The target is uL10, a protein of the large subunit of the bacterial ribosome.

Target sequence: MAEEKKPQRIAKERKVEKIREKMHSASSIILSDYRGLDVEEMSNLRRRLRGEGIEYEVIKNTLIRLAVKGERYEEGLLPYLKGPTAIAFGYEDPLGGVKILTNFSRKHEALSVKVGIVEGRLIDRERIKELACLPSYEGLLSLVTFMIKSPLPGLVNVLKGNMRNLVFTLKNIGAVKEGTTENTEP

The site is largely helical and runs from the region of Pro94 and Leu95, past Glu119 and Tyr137, to the helices near the C-terminus. The binder is a 67-residue minibinder with three helices.

Starting design: SDEDEEEILRRLREARLEAVEDIKQGNPAGPEKLADVFAALRELLPDEDNEEVLREFHREMIRAVIA

Here is the predicted structure of the unmutated complex.
């Protein structure tokens, strides 16, 4: 029986709230099992993730259960909270952590990806592997530099023919509107 | 016109979906197709506006895979 509220309970509640804040602000969340990784392997993984601005933290499952209470994905996530868990929080590009953890898991059998949350959706290991195949935002920028030599002529011709309207429409992509701004009379 | 804008947006969505499908099937042409669409968008957009649109295009690509 708990006799009184303890300072440890207050600290636990602060940890849970911090985890909840990270989960809400992250663009991708990948849960992994790290048992069997030695110190050098874990250090290597943390360094790769840190290089992409990805936070990697070992978190007790009881804290994770509390942090995800009320989320759409809660029920689907709970079965994965068996065994030790480390969470990769990706804030900028949703694919960075996905790619690093998938590649690392392929080379280091001890690391096992459990499940991910991307765009608020729970995604299993197979879907994570599919996401890992997509180019990252930065990867696309790099590819564009190399691909100036090989455009898609048909698509480019259509886009160039309607460039002014396309630019306006794309600037308003977050609020899709019918073309009310086209009606300026000369 | 509104009709031209809808046609352009439709073709962009179709090209993105096709590229994503190629990528999911391991077709090496998929990343090139996606980069071509990305390059076309970047060339056609004013520099001050293109990052937000390009990042949203990238997020829609991700949504298409996990849908």
């Amino acid at each position: 029986m708990a006799e009184e509220k303890k300072p440890q309970r207050i600290a636990k509640e602060r940890k849970v709230e911090k985890i909840r804040e990270k989960m809400h602000s992250a663009s991708s969340i990948i849960l992994s099992d790290y048992r069997g990784l030695d110190v050098e392997e874990m250090s290597n993984l943390r360094r790769r993730l840190r290089g992409e601005g990805i936070e990697y933290e070992v978190i007790k499952n009881t804290l994770i259960r509390l942090a995800v209470k009320g989320e759409r994905y809660e029920e689907g996530l709970l079965p994965y909270l068996k065994g030790p868990t480390a969470i990769a929080f990706g804030y900028e590009d949703p694919l960075g952590g996905v790619k690093i953890l998938t590649n690392f898991s392929r080379k280091h059998e001890a690391l096992s990806v459990k499940v991910g949350i991307v765009e608020g959706r729970l995604i299993d290991r197979e879907r994570i592997k599919e996401l890992a195949c997509l180019p990252s935002y930065e990867g696309l920028l790099s590819l564009v530099t190399f691909m100036i030599k090989s455009p898609l002529p048909g698509l480019v011709n259509v886009l160039k023919g309607n460039m002014r309207n396309l630019v306006f429409t794309l600037k308003n992509i977050g609020a899709v509107k019918e073309g009310t701004t086209e009606n300026t009379e000369p | 016109s509104d009709e031209d804008e809808e046609e352009i947006l439709r073709r962009l969505r179709e090209a993105r979906l096709e590229a994503v499908e190629d990528i999911k099937q391991g077709n090496p042409a998929g990343p090139e197709k996606l980069a071509d669409v990305f390059a076309a968008l970047r060339e056609l957009l004013p520099d001050e506006d293109n990052e937000e649109v390009l990042r949203e295009f990238h997020r829609e690509m991700i949504r298409a895979v996990i849908a």

All structures and binding effects described here come from computation rather than experiment. Each candidate carries mutations in the binder and is compared with the template, the best design up to that point.

Candidate 1, F38M in helix 2, is predicted to impair binding. The binder's Phe38 lies against target Tyr137, Leu140 and Leu141, and with methionine the model cannot place the binder reliably. A flexible chain may fill this hydrophobic patch less well than a rigid ring.

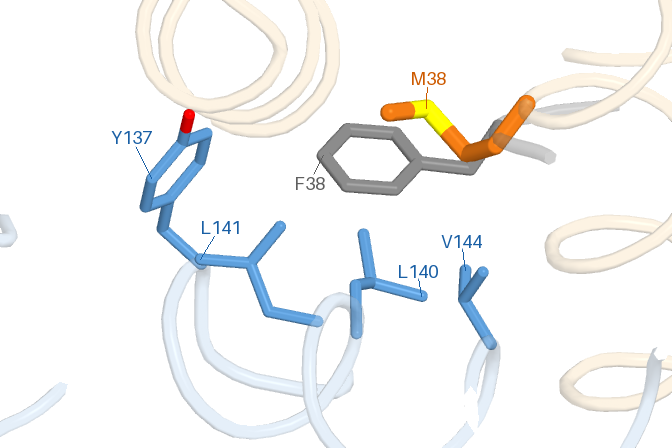
F38M, overlaid on the template's pose, with the old side chain in gray, the new one in orange and target Tyr137, Leu140, Leu141 and Val144 in blue. Each close-up shows one of several predicted models, with close polar atoms joined by dashes; the description keeps to bonds found in a majority of the models.

Candidate 2 combines D4L and I23L in helix 1 and scores below the template. Binder Asp4 only grazes target Asn162, while Ile23 rests on target Cys133 and Leu134. The new pose is uncertain, and the effects of the two mutations cannot be separated.

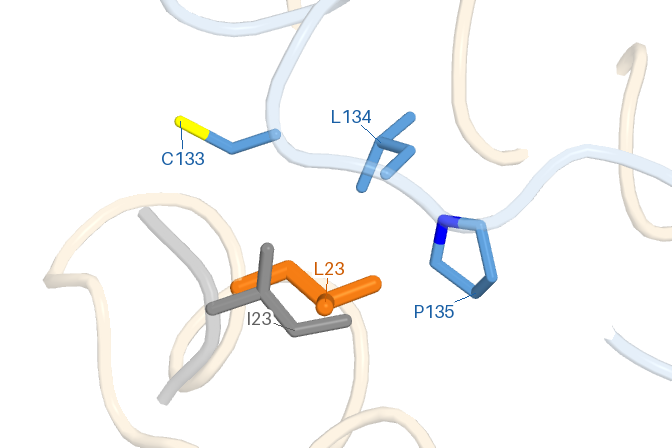
I23L, overlaid on the template's pose, near target Cys133, Leu134 and Pro135.

With K33V in helix 2, candidate 3 is less likely to bind, by the model. The original lysine makes only marginal contact with target Leu152, and the mutant has no well-defined placement, so contacts do not explain the result. Valine's low helix propensity may contribute.

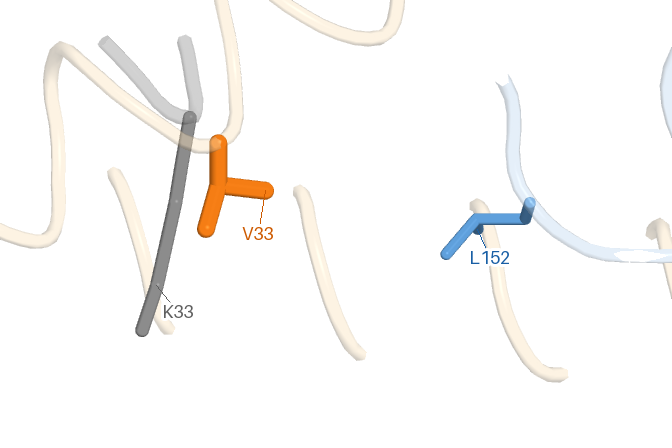
K33V beside target Leu152.

Candidate 4 carries V53F in helix 3, and its predicted affinity is lower. Binder Val53 sits against target Leu170. The larger ring may be hard to accommodate, although the mutant's pose is too uncertain to show this.

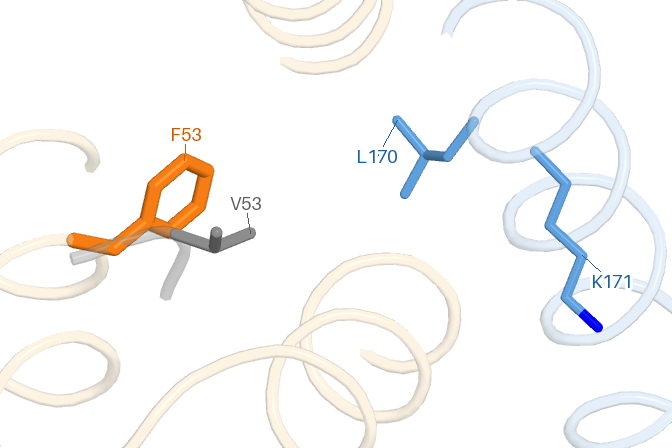
V53F with target Leu170 and Lys171.

In candidate 5, R55Y and H58S in helix 3 are together expected to hurt binding. Binder Arg55 leans on target Tyr137. Binder His58 contacts target Leu95, Ser136 and Tyr137 and hydrogen-bonds to the backbone of Pro135 and Tyr137. No dependable pose emerges. Serine is probably too short to replace the histidine, but the new tyrosine may also be responsible.

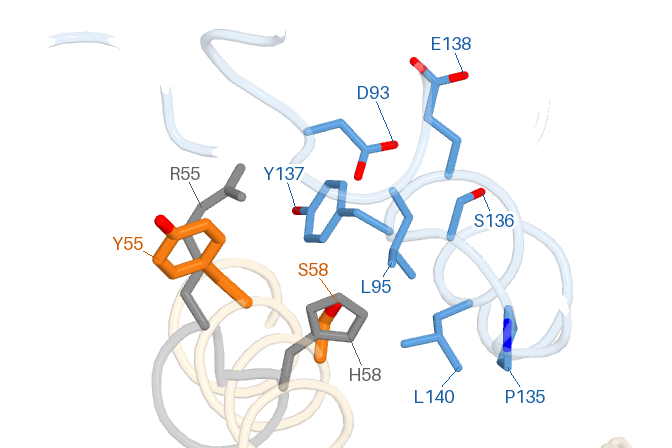
R55Y and H58S among target Leu95, Pro135, Ser136 and Tyr137.

Candidate 6, with L9A in helix 1 and E32P in helix 2, scores far below the template. Binder Leu9 and Glu32 contact target Thr169 and Met147, respectively, and the model finds no clear placement once they are replaced. Alanine removes hydrophobic surface and proline can distort a helix, so either could account for the loss.

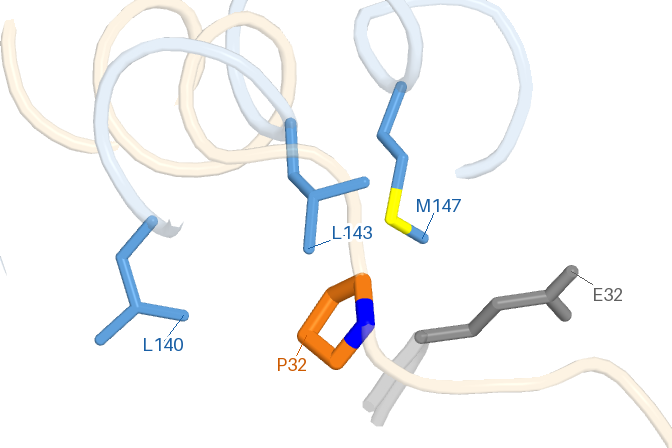
E32P, overlaid on the template's pose, near target Leu140, Leu143 and Met147.

Candidate 7, L34D in helix 2, is predicted to impair binding severely. Binder Leu34 nestles against target Pro135 and Leu140, whereas the mutant's pose is unresolved. A likely cause is the cost of putting a carboxylate in nonpolar surroundings.

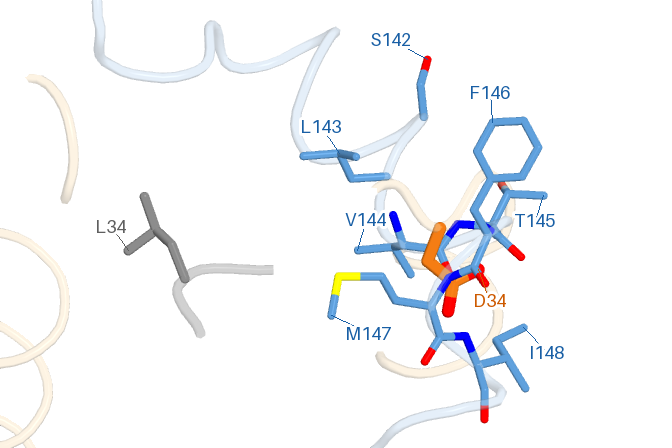
L34D, overlaid on the template's pose, with target Leu143, Val144 and Met147 among the residues drawn.

Candidate 8 changes one residue in each helix, R11Q, A35I and I66L, and is predicted to improve binding. Binder Arg11 only brushes target Leu155 and Val158, but glutamine hydrogen-bonds to the backbone of Lys160 and contacts Met163. At binder position 35, isoleucine meets target Leu140 and Met147, where alanine met Leu143. Binder Leu66 keeps the contacts with target Val118, Arg121, Ile123 and Leu131 and adds a backbone hydrogen bond to Arg121.

The binder also shifts, gaining contacts through helices 2 and 3 and losing some through helix 1. The new hydrogen bonds and added nonpolar surface could both help, but no single mutation can be credited. This candidate becomes the template.

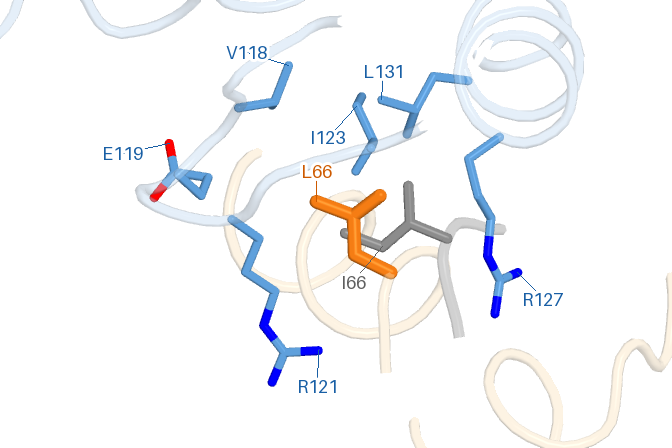
I66L with target Val118, Arg121, Ile123 and Leu131.

For candidate 9, which adds R42K in helix 2 and V65F in helix 3, predicted affinity is higher. Binder Lys42 contacts target Leu141, whereas the arginine contacted Ile148. Binder Phe65 retains the valine's backbone hydrogen bond to target Arg127 and its packing against Leu131 and Leu134, and also reaches Glu130. The ring may cover this surface more fully, though its effect is not isolated. Both mutations are carried forward.

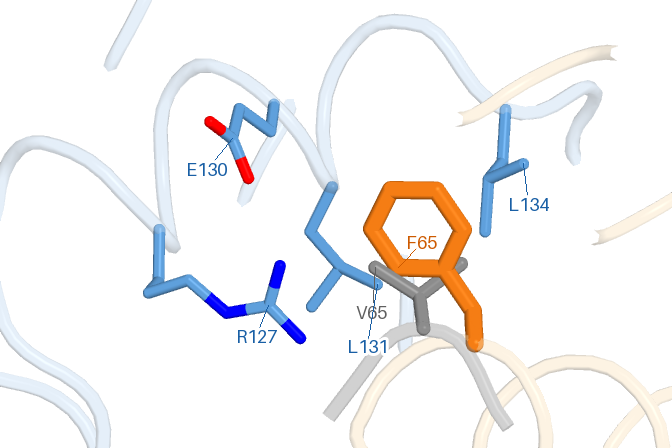
V65F with target Arg127, Glu130, Leu131 and Leu134.

Candidate 10 pairs L44V in helix 2 with L54M in helix 3 and is less likely to bind, by the model. Binder Leu44 contacts target Leu170 and makes a backbone hydrogen bond to Lys177. In a shifted pose, valine lies against target Leu159 and Lys160 instead, while binder Met54 keeps the contact with target Tyr137. A salt bridge forms between binder Glu43 and target Lys160, but contacts with target Pro94, Ile123 and Gly154 are lost, which may outweigh it. The template is unchanged.

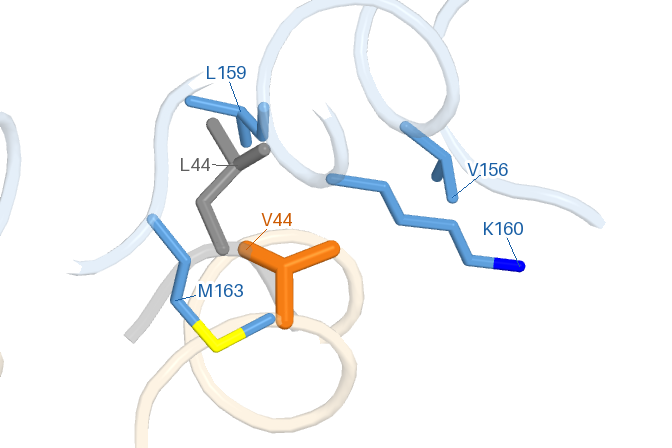
L44V near target Leu159 and Lys160, with the earlier binder overlaid on the new pose.

Candidate 11, L34A in helix 2, is expected to help binding. The leucine touches target Pro135, whereas alanine has no persistent partner. The binder moves, bringing its Phe65 against target Arg127 and giving up contacts with target Leu134, Gly154 and Leu155. A small, helix-favoring residue may let it settle better. Aspartate fared poorly here on an earlier template, which suggests that its charge or low helix propensity mattered more than the missing leucine. L34A joins the template.

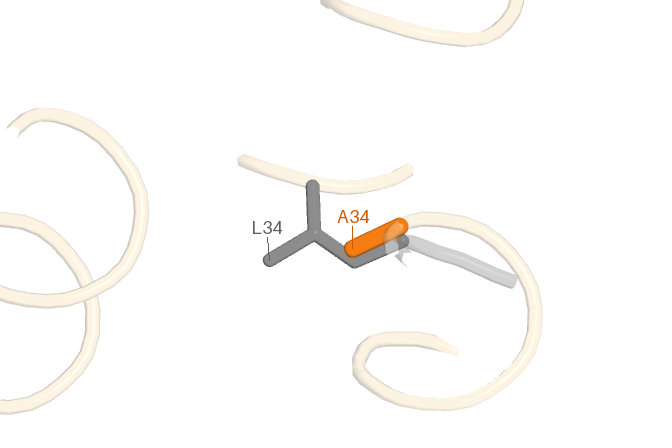
L34A, with the earlier binder overlaid on the new pose and no target residue close enough to be drawn.

With L54K in helix 3, candidate 12 scores below the template. Lysine contacts target Tyr137 as leucine does, and binder Glu51 trades an unfavorable approach to target Glu92 for contact with Tyr137. These changes do not explain the loss, though a charged side chain may suit this spot less well than leucine.

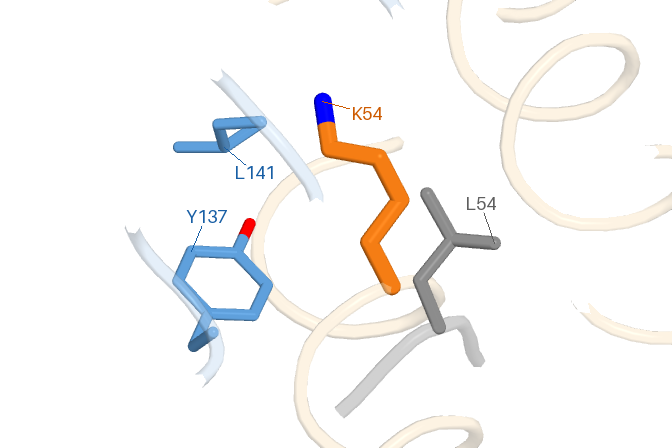
L54K with target Tyr137 and Leu141.

Candidate 13, with P31M in helix 2 and I62V in helix 3, is more likely to bind, by the model. Binder Pro31 has no steady partner, and methionine only skims target Leu134. Binder Val62 preserves the isoleucine's contacts with target Pro94 and Leu95. As the pose adjusts, binder His58 reaches target Pro94, binder Met61 reaches target Leu140, and the like-charge pairing of binder Glu51 with target Glu92 disappears. The gain may come from this reseating of helix 3, and both mutations are retained.

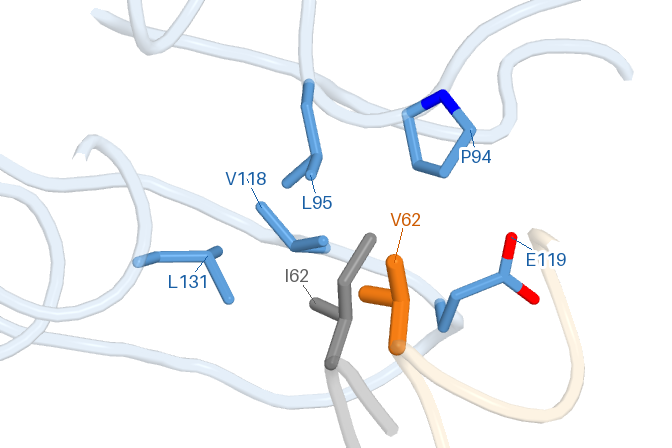
I62V with target Pro94, Leu95, Val118 and Leu131.

Candidate 14 introduces M31Q in helix 2 and L54F in helix 3, and its predicted affinity is much lower. Binder Gln31 stays at the periphery, near target Leu134 and Pro135, and Phe54 still contacts target Tyr137. Binder Leu44 loses target Leu155, while contacts with target Leu140 and Leu159 appear. Such modest changes do not account for so large a drop, and neither mutation is kept.

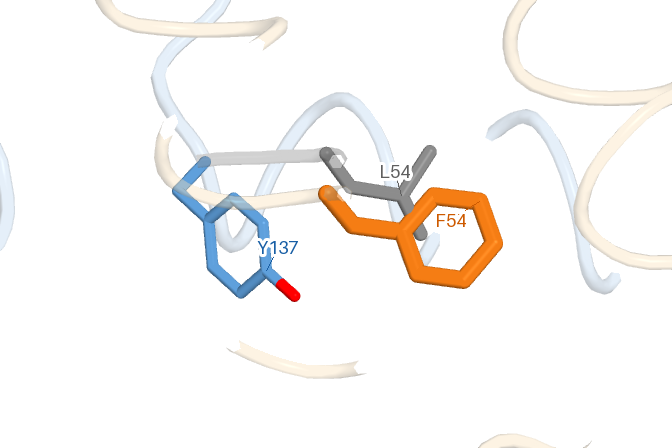
L54F beside target Tyr137.

Candidate 15, D4E in helix 1, scores about level with the template. Both acidic side chains rest on target Leu166, and binder Gln11 gains contact with target Leu159. The extra methylene appears to matter little, and the template keeps aspartate.

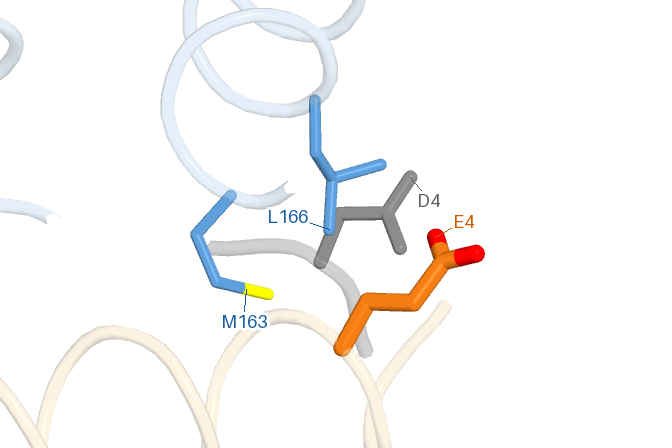
D4E with target Met163 and Leu166.

The best design overall is candidate 13, which carries R11Q, P31M, L34A, A35I, R42K, I62V, V65F and I66L. It scores far above the starting design, and its interface is modelled with confidence.

Final design: SDEDEEEILRQLREARLEAVEDIKQGNPAGMEKAIDVFAALKELLPDEDNEEVLREFHREMVRAFLA

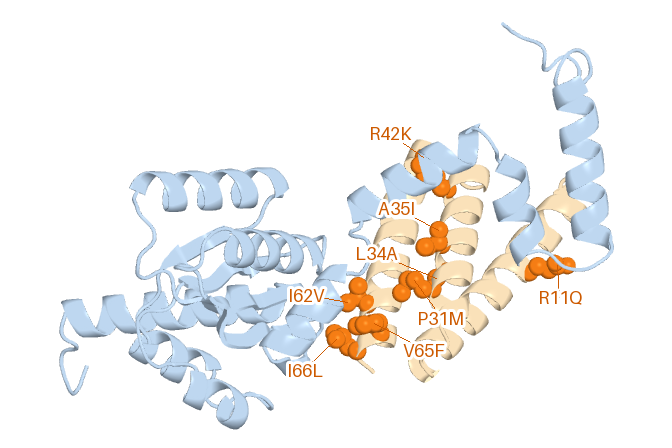
The final complex, with the target in pale blue, the binder in pale orange and side chains that differ from the start as orange spheres.

Against this target, the predictions favor a hydrophobic interface built mainly on binder helices 2 and 3. They favor phenylalanine at position 38 over target Tyr137, Leu140, Leu141 and Val144, and leucine at 54 beside target Tyr137. Binder His58 combines packing with a hydrogen bond to the backbone of target Pro135. Nonpolar side chains at 62, 65 and 66 cover the target surface from Pro94 and Leu95 to Val118, Ile123, Leu131 and Leu134, although the gains there all came alongside other mutations.

Polar contacts surround this core in the final model. Binder Arg59 and Arg63 pair with target Glu119, binder Arg55 with target Glu92, and binder Glu43 with target Lys171, while binder Gln11 bonds to the backbone of target Lys160. Position 34 is best served by alanine among the residues tried, and position 4 accepts either acidic residue. The predictions disfavor aspartate at 34, lysine at 54, methionine at 38, valine at 33 and phenylalanine at 53. Proline at 32 and serine at 58 also warrant caution, though neither was tested alone.